Notebook: minibinder variants against a DUF5666 domain-containing protein

The target is a DUF5666 domain-containing protein from unclassified Devosia, and the binder is a 64-residue minibinder. Every structure and binding effect described here is computed, and none has been measured.

Target sequence: MRLIPATLALCLVSGAALAQELAPLNDLAACRLNSEMVSLTFSYEGGACEQTGNGSVDLVESGTATVTIPIVSTADVCTMQAVKVTHTGAINAVAEVSALDVQLVSPGGEVQAEGKVDIAPATPDCVPPAPKD
Starting binder, the first parent sequence: SLSKAARDFFEQYYNRYMEEFQEMSEEELEQAVRDALDYLKGANFNIDFEDALEYMRELRRENQ

Backbone model:
């Protein structure tokens, strides 16, 4: 009389553990370059044959811009090695935008990682990439 | 022609790295402009390469 109720309870709990979790965006930072441009940088753990493509602003609401960054495959066949993939680029964000909601999207169209970041003001630390190096 | 936002970016970029830009060969300047346009592509700014390059040449001439 002691085996049936405990077994059923454990089975029900197991179903909830299958929820998919998004990967983090590491070192996520944004800073204002000028009244229309924001620098966006981050890294993530990806495949050895991945890079990021051009970002786009999908929606601006209540001072937050939603930004989509696509993952682009660089080869048809690749190792299973996980590597650090880095994104650096500008996005169009008018002065009223104070935060970014960044979505990293797989080639299949699924959101793979997500992060929100406040836009730091223009400072000497917010610079375009050097013309060399 | 370049928009005001694009001109503001290239003026700030030139002024930030003026010594490097002043010493570049023409080929190095062309590459620097291509790299800057690649960085800006995510900003939804459709900037013509020849316009950007000529503007950078103008900035360099004005600072001789």
């Amino acid at each position: 009389m002691r085996l049936i109720p405990a077994t059923l309870a454990l089975c029900l709990v197991s179903g909830a553990a299958l929820a998919q979790e998004l990967a983090p965006l590491n070192d996520l930072a944004a800073c204002r370059l000028n009244s229309e441009m924001v620098s966006l940088t981050f890294s993530y753990e990806g495949g050895a044959c991945e890079q990021t493509g051009n970002g786009s602003v999908d929606l601006v609401e209540s001072g937050t811009a939603t930004v989509t960054i696509p993952i682009v495959s660089t080869a048809d066949v690749c190792t299973m090695q996980a590597v650090k993939v880095t994104h650096t680029g500008a996005i169009n964000a008018v002065a009223e935008v104070s935060a970014l909601d960044v979505q990293l999207v797989s080639p299949g169209g699924e959101v793979q990682a997500e992060g929100k970041v406040d836009i730091a003001p223009a400072t000497p630390d917010c610079v375009p990439p050097a013309p060399k190096d | 022609s370049l928009s005001k936002a694009a001109r503001d970016f290239f003026e700030q970029y030139y002024n930030r790295y003026m010594e490097e830009f002043q010493e570049m060969s023409e080929e190095e300047l062309e590459q620097a402009v291509r790299d800057a346009l690649d960085y800006l592509k995510g900003a939804n700014f459709n900037i013509d390469f020849e316009d950007a390059l000529e503007y950078m040449r103008e900035l360099r001439r004005e600072n001789q």

1. The first variant is p.Ala43Trp, in the binder's third helix. In the parent sequence, Ala43 shares a backbone-to-backbone hydrogen bond with the target's Ala90 and rests against Ile91 and Asn92. So, the p.Ala43Trp variant versus the parent sequence: it is predicted to bind weaker, and the parent stays. Trp43 reaches a wider patch (Gly55, Ser56, Val57, Val67, Ile69, Ala90, Ile91), and its side chain now hydrogen-bonds to the backbone of Ala90. The backbone pairing is gone, and the large ring probably does not make up for it.

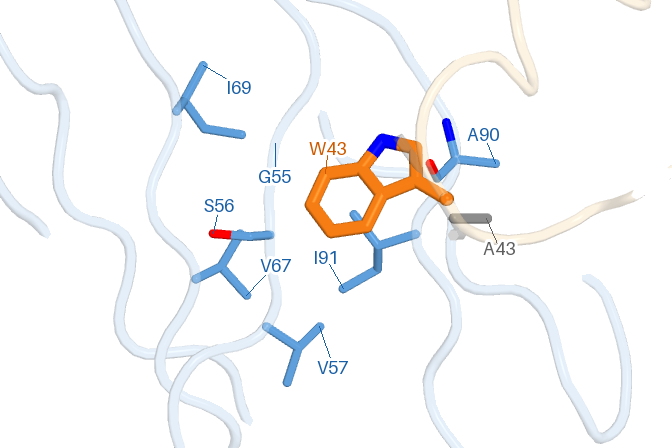
Close-up of p.Ala43Trp, with the old side chain gray, the new one orange, and target residues including Val57, Val67, Ala90 and Ile91 blue. Here and below, any dashes link polar atoms that lie close in one sampled model; the discussion ignores those that don't recur across predictions.

2. The next change is p.Lys41Ile, also in helix 3. Lys41 lies against the target's Asn54. The variant was evaluated for its effect on binding to the target, and the predicted call is neutral; the parent sequence stands. Ile41 only grazes Asn54. Trading a charged chain for a greasy one costs nothing in the prediction, which suggests that this contact carries little weight.

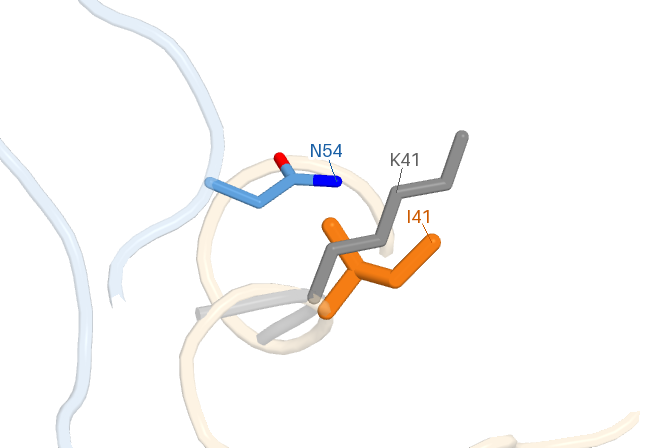
Close-up of p.Lys41Ile beside target residue Asn54.

3. Here the change is p.Gly42Pro. Gly42, in helix 3, has no side chain and makes only marginal contact with the target's Asn54, Gly55, Ala90 and Ile91. Variant p.Gly42Pro behaves, in the prediction, as a binder equivalent to the parent sequence, which is kept. Pro42 remains at the margin of Asn54, Gly55 and Ala90. With contacts this slight before and after, a flat result is unsurprising.

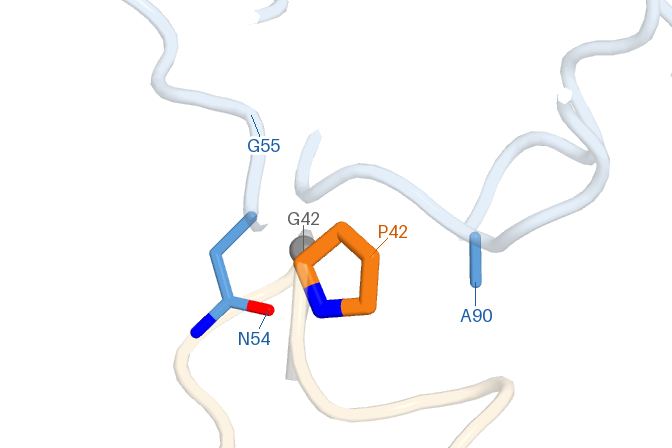
Close-up of p.Gly42Pro near target residues Asn54, Gly55 and Ala90.

4. This variant is p.Tyr39Val. Tyr39, in helix 3, lies against the target's Leu33, Thr88, Gly89, Ala90 and Pro129. Its side chain hydrogen-bonds to Ser39 of the target, and its backbone pairs with that of Ala90. So, the p.Tyr39Val variant versus the parent sequence: it is predicted to bind much weaker, and it is dropped. The model finds no reliable placement for this variant, so its contacts cannot be read. Valine is smaller and has no aromatic ring, and probably cannot fill the tyrosine's place.

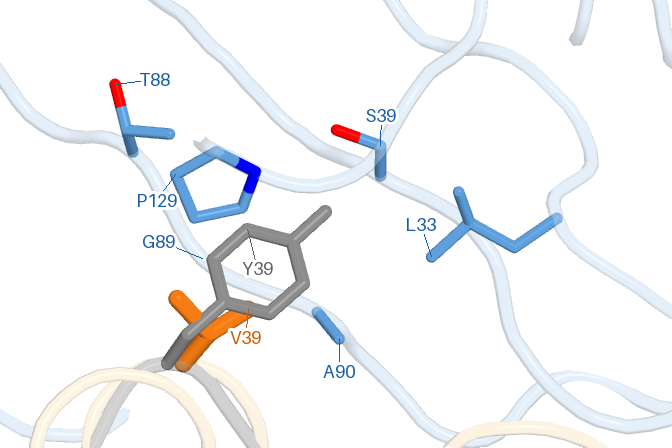
Close-up of p.Tyr39Val, laid onto the earlier design's pose, with target residues Leu33, Ser39, Thr88, Gly89, Ala90 and Pro129.

5. The change is p.Ala32Glu, in helix 3. Ala32 just reaches the target's Pro131. Evaluated for its effect on binding to the target, the variant gets a neutral predicted call, and the parent sequence is retained. Glu32 lies more fully against Pro131, and its side chain hydrogen-bonds to the backbone of Lys132. The added contacts bring no predicted gain, perhaps because a charged chain gives up favorable contact with water to make them.

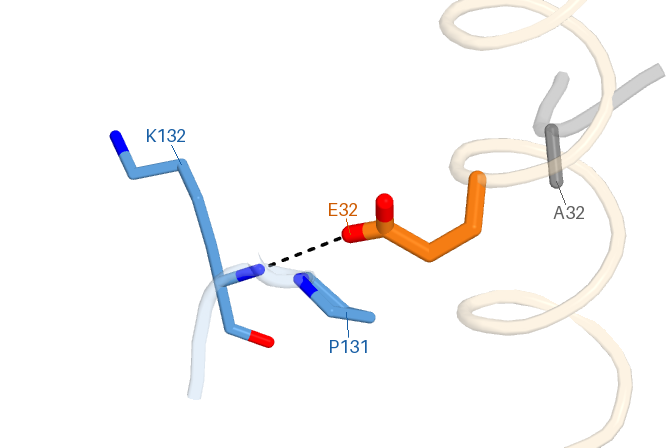
Close-up of p.Ala32Glu with target residues Pro131 and Lys132.

6. The change is p.Glu20Tyr, in helix 2. Glu20 has only a fringe contact with the target's Pro131. Variant p.Glu20Tyr is predicted to behave as a binder equivalent to the parent sequence, which remains in place. Tyr20 now rests squarely on Pro131. An aromatic ring on a proline is usually a reasonable match, but here it appears to add little to what the neighboring residues already supply.

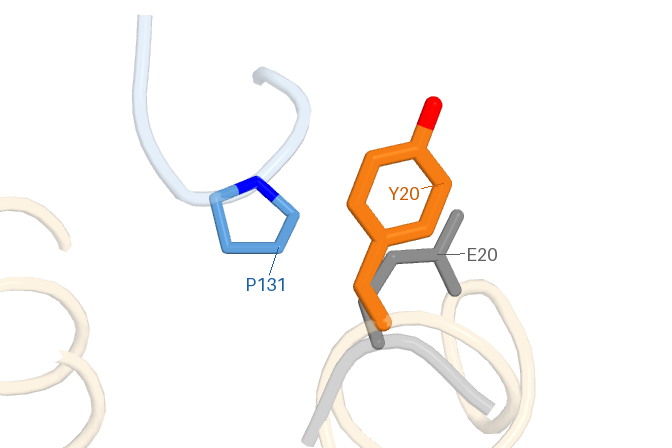
Close-up of p.Glu20Tyr with target residue Pro131.

7. Position 42 returns as p.Gly42Met. As before, Gly42 makes only marginal contact with Asn54, Gly55, Ala90 and Ile91 of the target. So, the p.Gly42Met variant versus the parent sequence: they are predicted to bind the same, and the parent stays. Met42 lies against the target's His87. The long, flexible side chain finds a new neighbor, apparently without net benefit or harm.

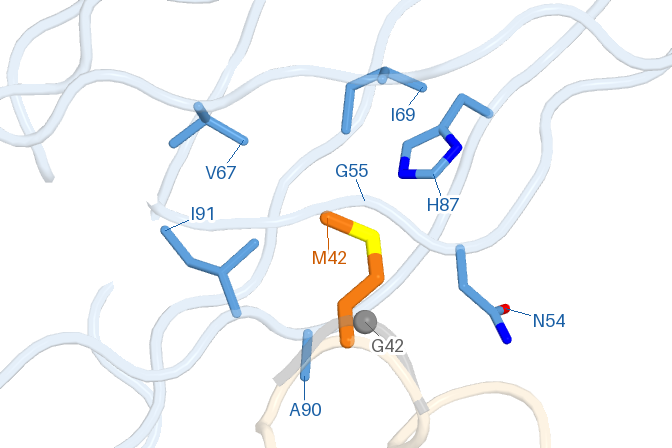
Close-up of p.Gly42Met among target residues including Asn54, Val67, His87 and Ile91.

8. The change is p.Tyr17Phe, in a loop following helix 1. The side chain of Tyr17 hydrogen-bonds to the backbone of the target's Pro128, and its ring rests on Pro129, Ala130 and Pro131. The variant was evaluated for its effect on binding to the target, with a neutral predicted call; the parent sequence is unchanged. Phe17 loses the hydrogen bond, keeps all three ring contacts and adds Val127. The nonpolar contact may offset the lost bond.

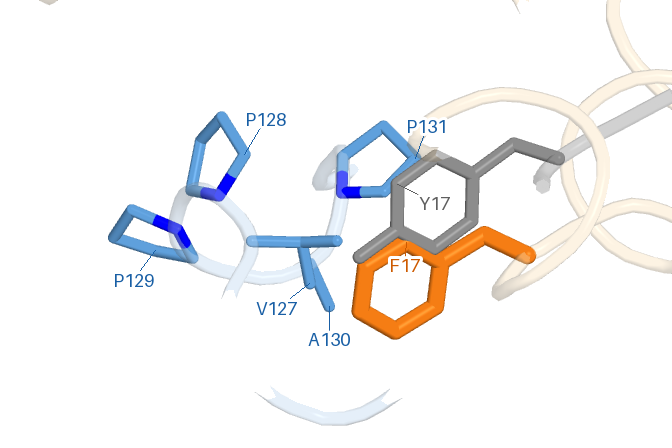
Close-up of p.Tyr17Phe with target residues Val127, Pro128, Pro129, Ala130 and Pro131.

9. The change is p.Ala5Phe, near the start of helix 1. Ala5 lies against the target's Glu36. Variant p.Ala5Phe behaves as a compromised binder in the prediction and is not carried forward. Phe5 still touches only Glu36. A large nonpolar ring beside an acidic residue, with no new partner to repay its bulk, is a plausible reason.

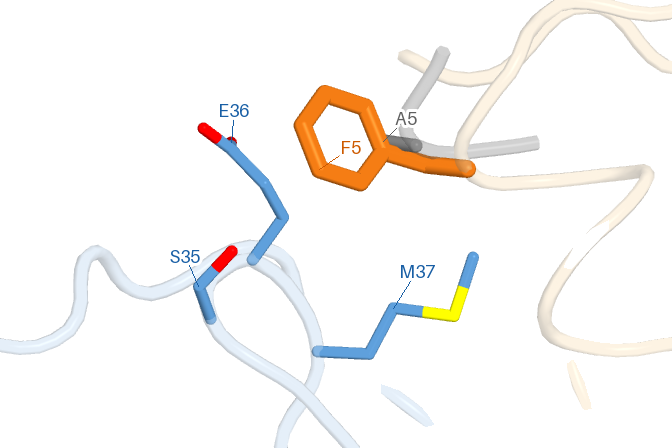
Close-up of p.Ala5Phe with target residues Ser35, Glu36 and Met37.

10. The change is p.Tyr13Asp, in helix 1. Tyr13 rests on the target's Pro128 and Pro131, and its side chain hydrogen-bonds to the backbone of Pro129. So, the p.Tyr13Asp variant versus the parent sequence: the two are predicted to bind the same, and the parent is kept. Asp13 scarcely meets Pro128, and the binder's Tyr17 also loses its contact with Pro129. The contacts alone would suggest a loss, so they do not explain this result.

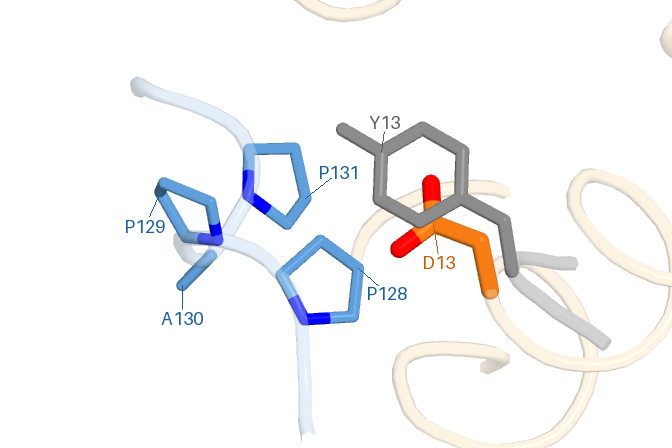
Close-up of p.Tyr13Asp with target residues Pro128, Pro129, Ala130 and Pro131.

11. Position 41 is changed again, as p.Lys41Glu. Lys41 lies against the target's Asn54. Evaluated for its effect on binding to the target, the variant draws a neutral predicted call, and the parent sequence holds. Glu41 keeps the Asn54 contact. Asparagine is uncharged, which may be why reversing the charge of its partner matters so little.

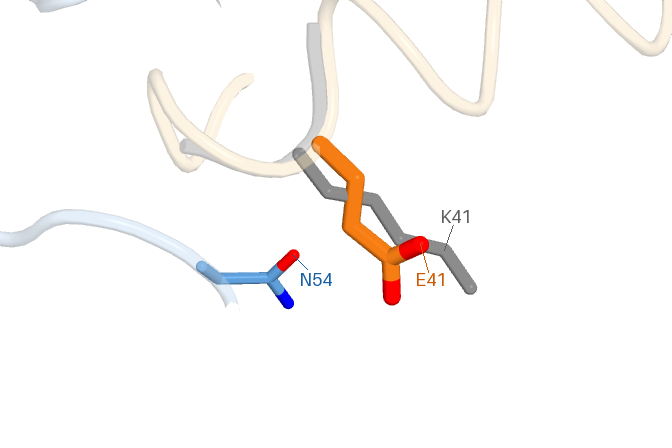
Close-up of p.Lys41Glu with target residue Asn54.

12. The change is p.Phe21Tyr, in helix 2. Phe21 rests on the target's Pro131. Variant p.Phe21Tyr is predicted to behave as a compromised binder, and the parent sequence stays. Tyr21 touches the same proline. The listed contact is unchanged, so the added hydroxyl, a polar group with no new partner, is the likeliest source of the cost.

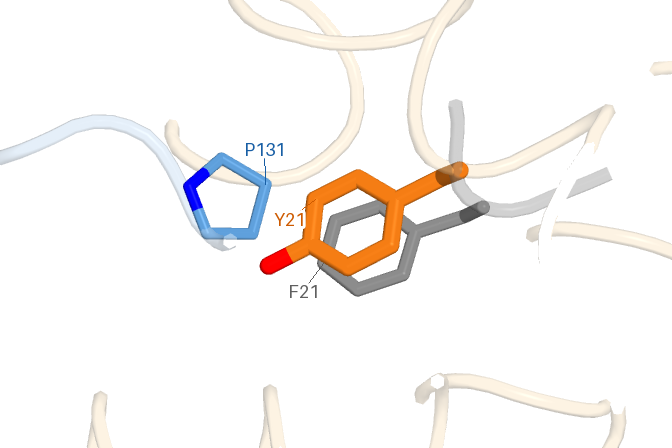
Close-up of p.Phe21Tyr with target residue Pro131.

13. The change is p.Phe45Trp, in the loop after helix 3. Phe45 lies against the target's Met37 and Asn92. So, the p.Phe45Trp variant versus the parent sequence: the prediction is weaker binding, and the change is set aside. Trp45 keeps both contacts and adds Ile91. More contact without tighter predicted binding may mean that the larger ring fits poorly, though the contacts do not show this.

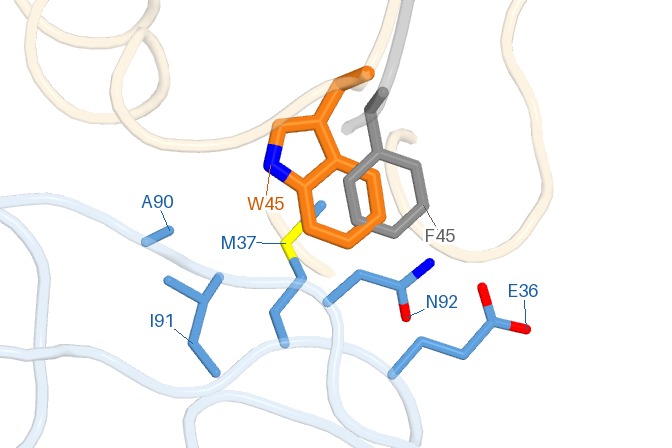
Close-up of p.Phe45Trp with target residues Glu36, Met37, Ala90, Ile91 and Asn92.

14. Position 13 is tried as p.Tyr13Gln. Tyr13 rests on the target's Pro128 and Pro131 and hydrogen-bonds through its side chain to the backbone of Pro129. The variant was evaluated for its effect on binding to the target, and the predicted call is neutral; the parent sequence remains. Gln13 keeps the hydrogen bond and the Pro128 contact but not Pro131, while Tyr17 loses its bond to Pro128 and its contact with Pro129. As with aspartate here, the prediction tolerates these losses without a clear reason.

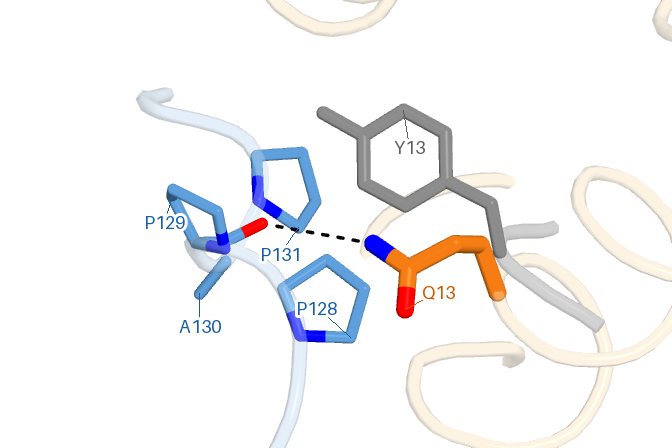
Close-up of p.Tyr13Gln with target residues Pro128, Pro129, Ala130 and Pro131.

15. Position 39 is changed to phenylalanine, p.Tyr39Phe. Tyr39 touches the target's Leu33, Thr88, Gly89, Ala90 and Pro129, hydrogen-bonds to Ser39 and pairs backbone to backbone with Ala90. Variant p.Tyr39Phe behaves as an improved binder in the prediction and becomes the new parent sequence. Phe39 keeps the backbone pairing and lies against Leu33, Ser39, Thr88, Gly89, Ala90 and Pro128. Nearby, Tyr13 trades Pro131 for Val127, Arg16 gains Pro124 and Ala32 gains Pro131. A ring without a hydroxyl probably suits this largely nonpolar surface better.

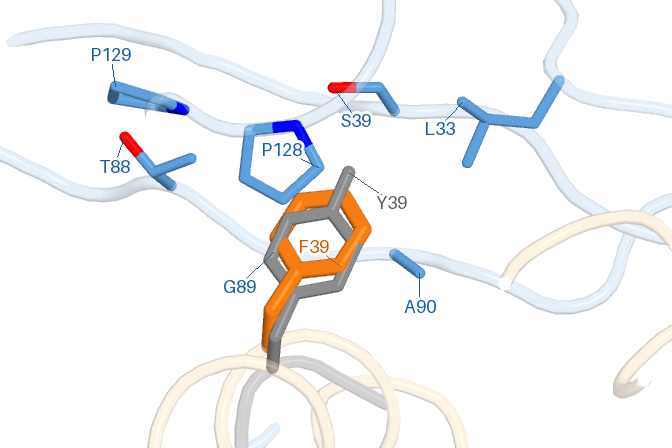
Close-up of p.Tyr39Phe with target residues including Leu33, Ser39, Thr88, Ala90 and Pro128.

16. On the new parent, the change is p.Gly42Leu. Gly42 now pairs backbone to backbone with the target's Gly55. So, the p.Gly42Leu variant versus the parent sequence: it is predicted to bind weaker, and the parent stays. Leu42 keeps that pairing and adds Asn54 and Gly89. Elsewhere, Gln12 moves its hydrogen bond from the backbone of Leu33 to that of Cys126, Tyr13 swaps Val127 for Pro131, Tyr17 gains Val127 and Arg16 loses Pro124. The branched side chain may disturb the fit, but the mixed contacts do not settle it.

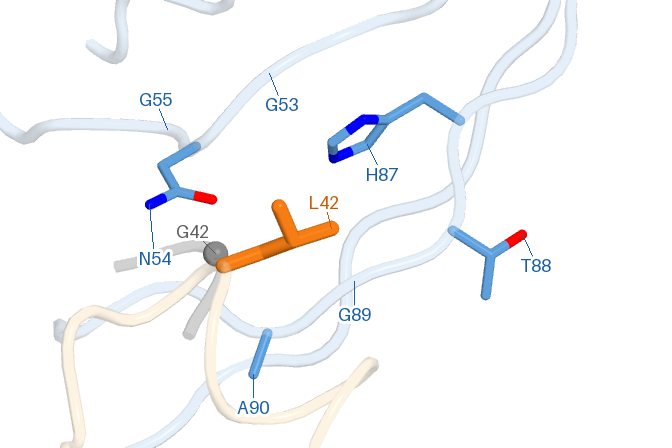
Close-up of p.Gly42Leu with target residues including Asn54, Gly55, Thr88 and Gly89.

17. Position 43 is changed to leucine, p.Ala43Leu. Ala43 pairs backbone to backbone with the target's Ala90 and rests on Ile91 and Asn92. Evaluated for its effect on binding to the target, the variant gets a strongly unfavorable predicted call, and the parent sequence is kept. Leu43 touches Met37, Ala90, Ile91 and Asn92 but loses the backbone pairing; Tyr13 also loses Val127, and Arg16 loses Pro124. As with tryptophan, a larger side chain here probably costs more in pairing than it gains in contact.

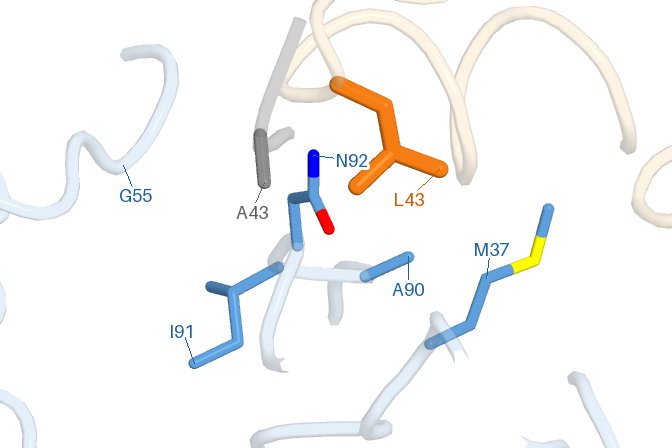
Close-up of p.Ala43Leu with target residues Met37, Gly55, Ala90, Ile91 and Asn92.

18. The change is p.Ala6Val, in helix 1. Ala6 sits at the edge of contact with the target's Met37. Variant p.Ala6Val is predicted to behave as an improved binder and becomes the parent sequence. Val6 still makes only that edge contact, while Phe45 loses Asn92. The contacts do not explain the gain; a little more nonpolar bulk near Met37 may help.

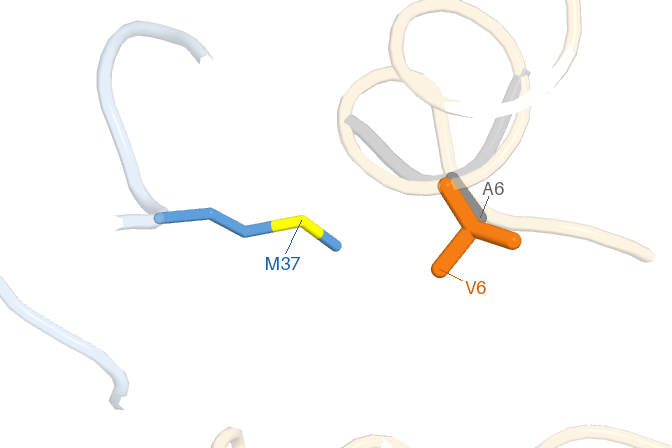
Close-up of p.Ala6Val with target residue Met37.

The best predicted binder carries p.Tyr39Phe + p.Ala6Val and is predicted to bind far more tightly than the starting design.

Final sequence: SLSKAVRDFFEQYYNRYMEEFQEMSEEELEQAVRDALDFLKGANFNIDFEDALEYMRELRRENQ

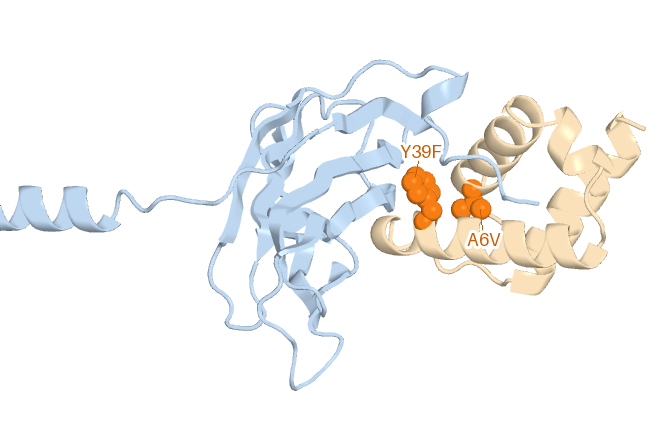
The whole final complex, with the target pale blue, the binder pale orange, and the side chains that differ from the start shown as orange spheres.

What this target wants from a binder, as far as the predictions go, is a nonpolar, well-fitted face on helix 3. Position 39 matters most clearly: it favors an aromatic ring, with phenylalanine ahead of tyrosine and valine far behind. Position 43 favors a small alanine, whose backbone can pair with Ala90 of the target; both larger residues tried there lose that pairing and are predicted to bind weaker. Position 42 accepts proline and methionine on the first parent, but leucine is unfavorable on the later one, so glycine is the cautious choice.

Around the target's proline-rich stretch, from Pro128 to Pro131, position 21 prefers phenylalanine to tyrosine. Position 17 accepts either, and position 13 tolerates even aspartate or glutamine. Near Glu36 and Met37, the predictions favor alanine over phenylalanine at position 5, valine over alanine at position 6, and phenylalanine over tryptophan at position 45. Positions 20, 32 and 41 are permissive, so new contacts there should not be expected to improve the prediction.

In the final model, Phe9 and Leu40 also touch Met37, and Arg16 forms a salt bridge with Asp125, but no change tests these residues. The main things to avoid, as the predictions have it, are bulk that displaces backbone pairing, polar groups added to nonpolar contacts without a partner, and the assumption that more contact means tighter predicted binding.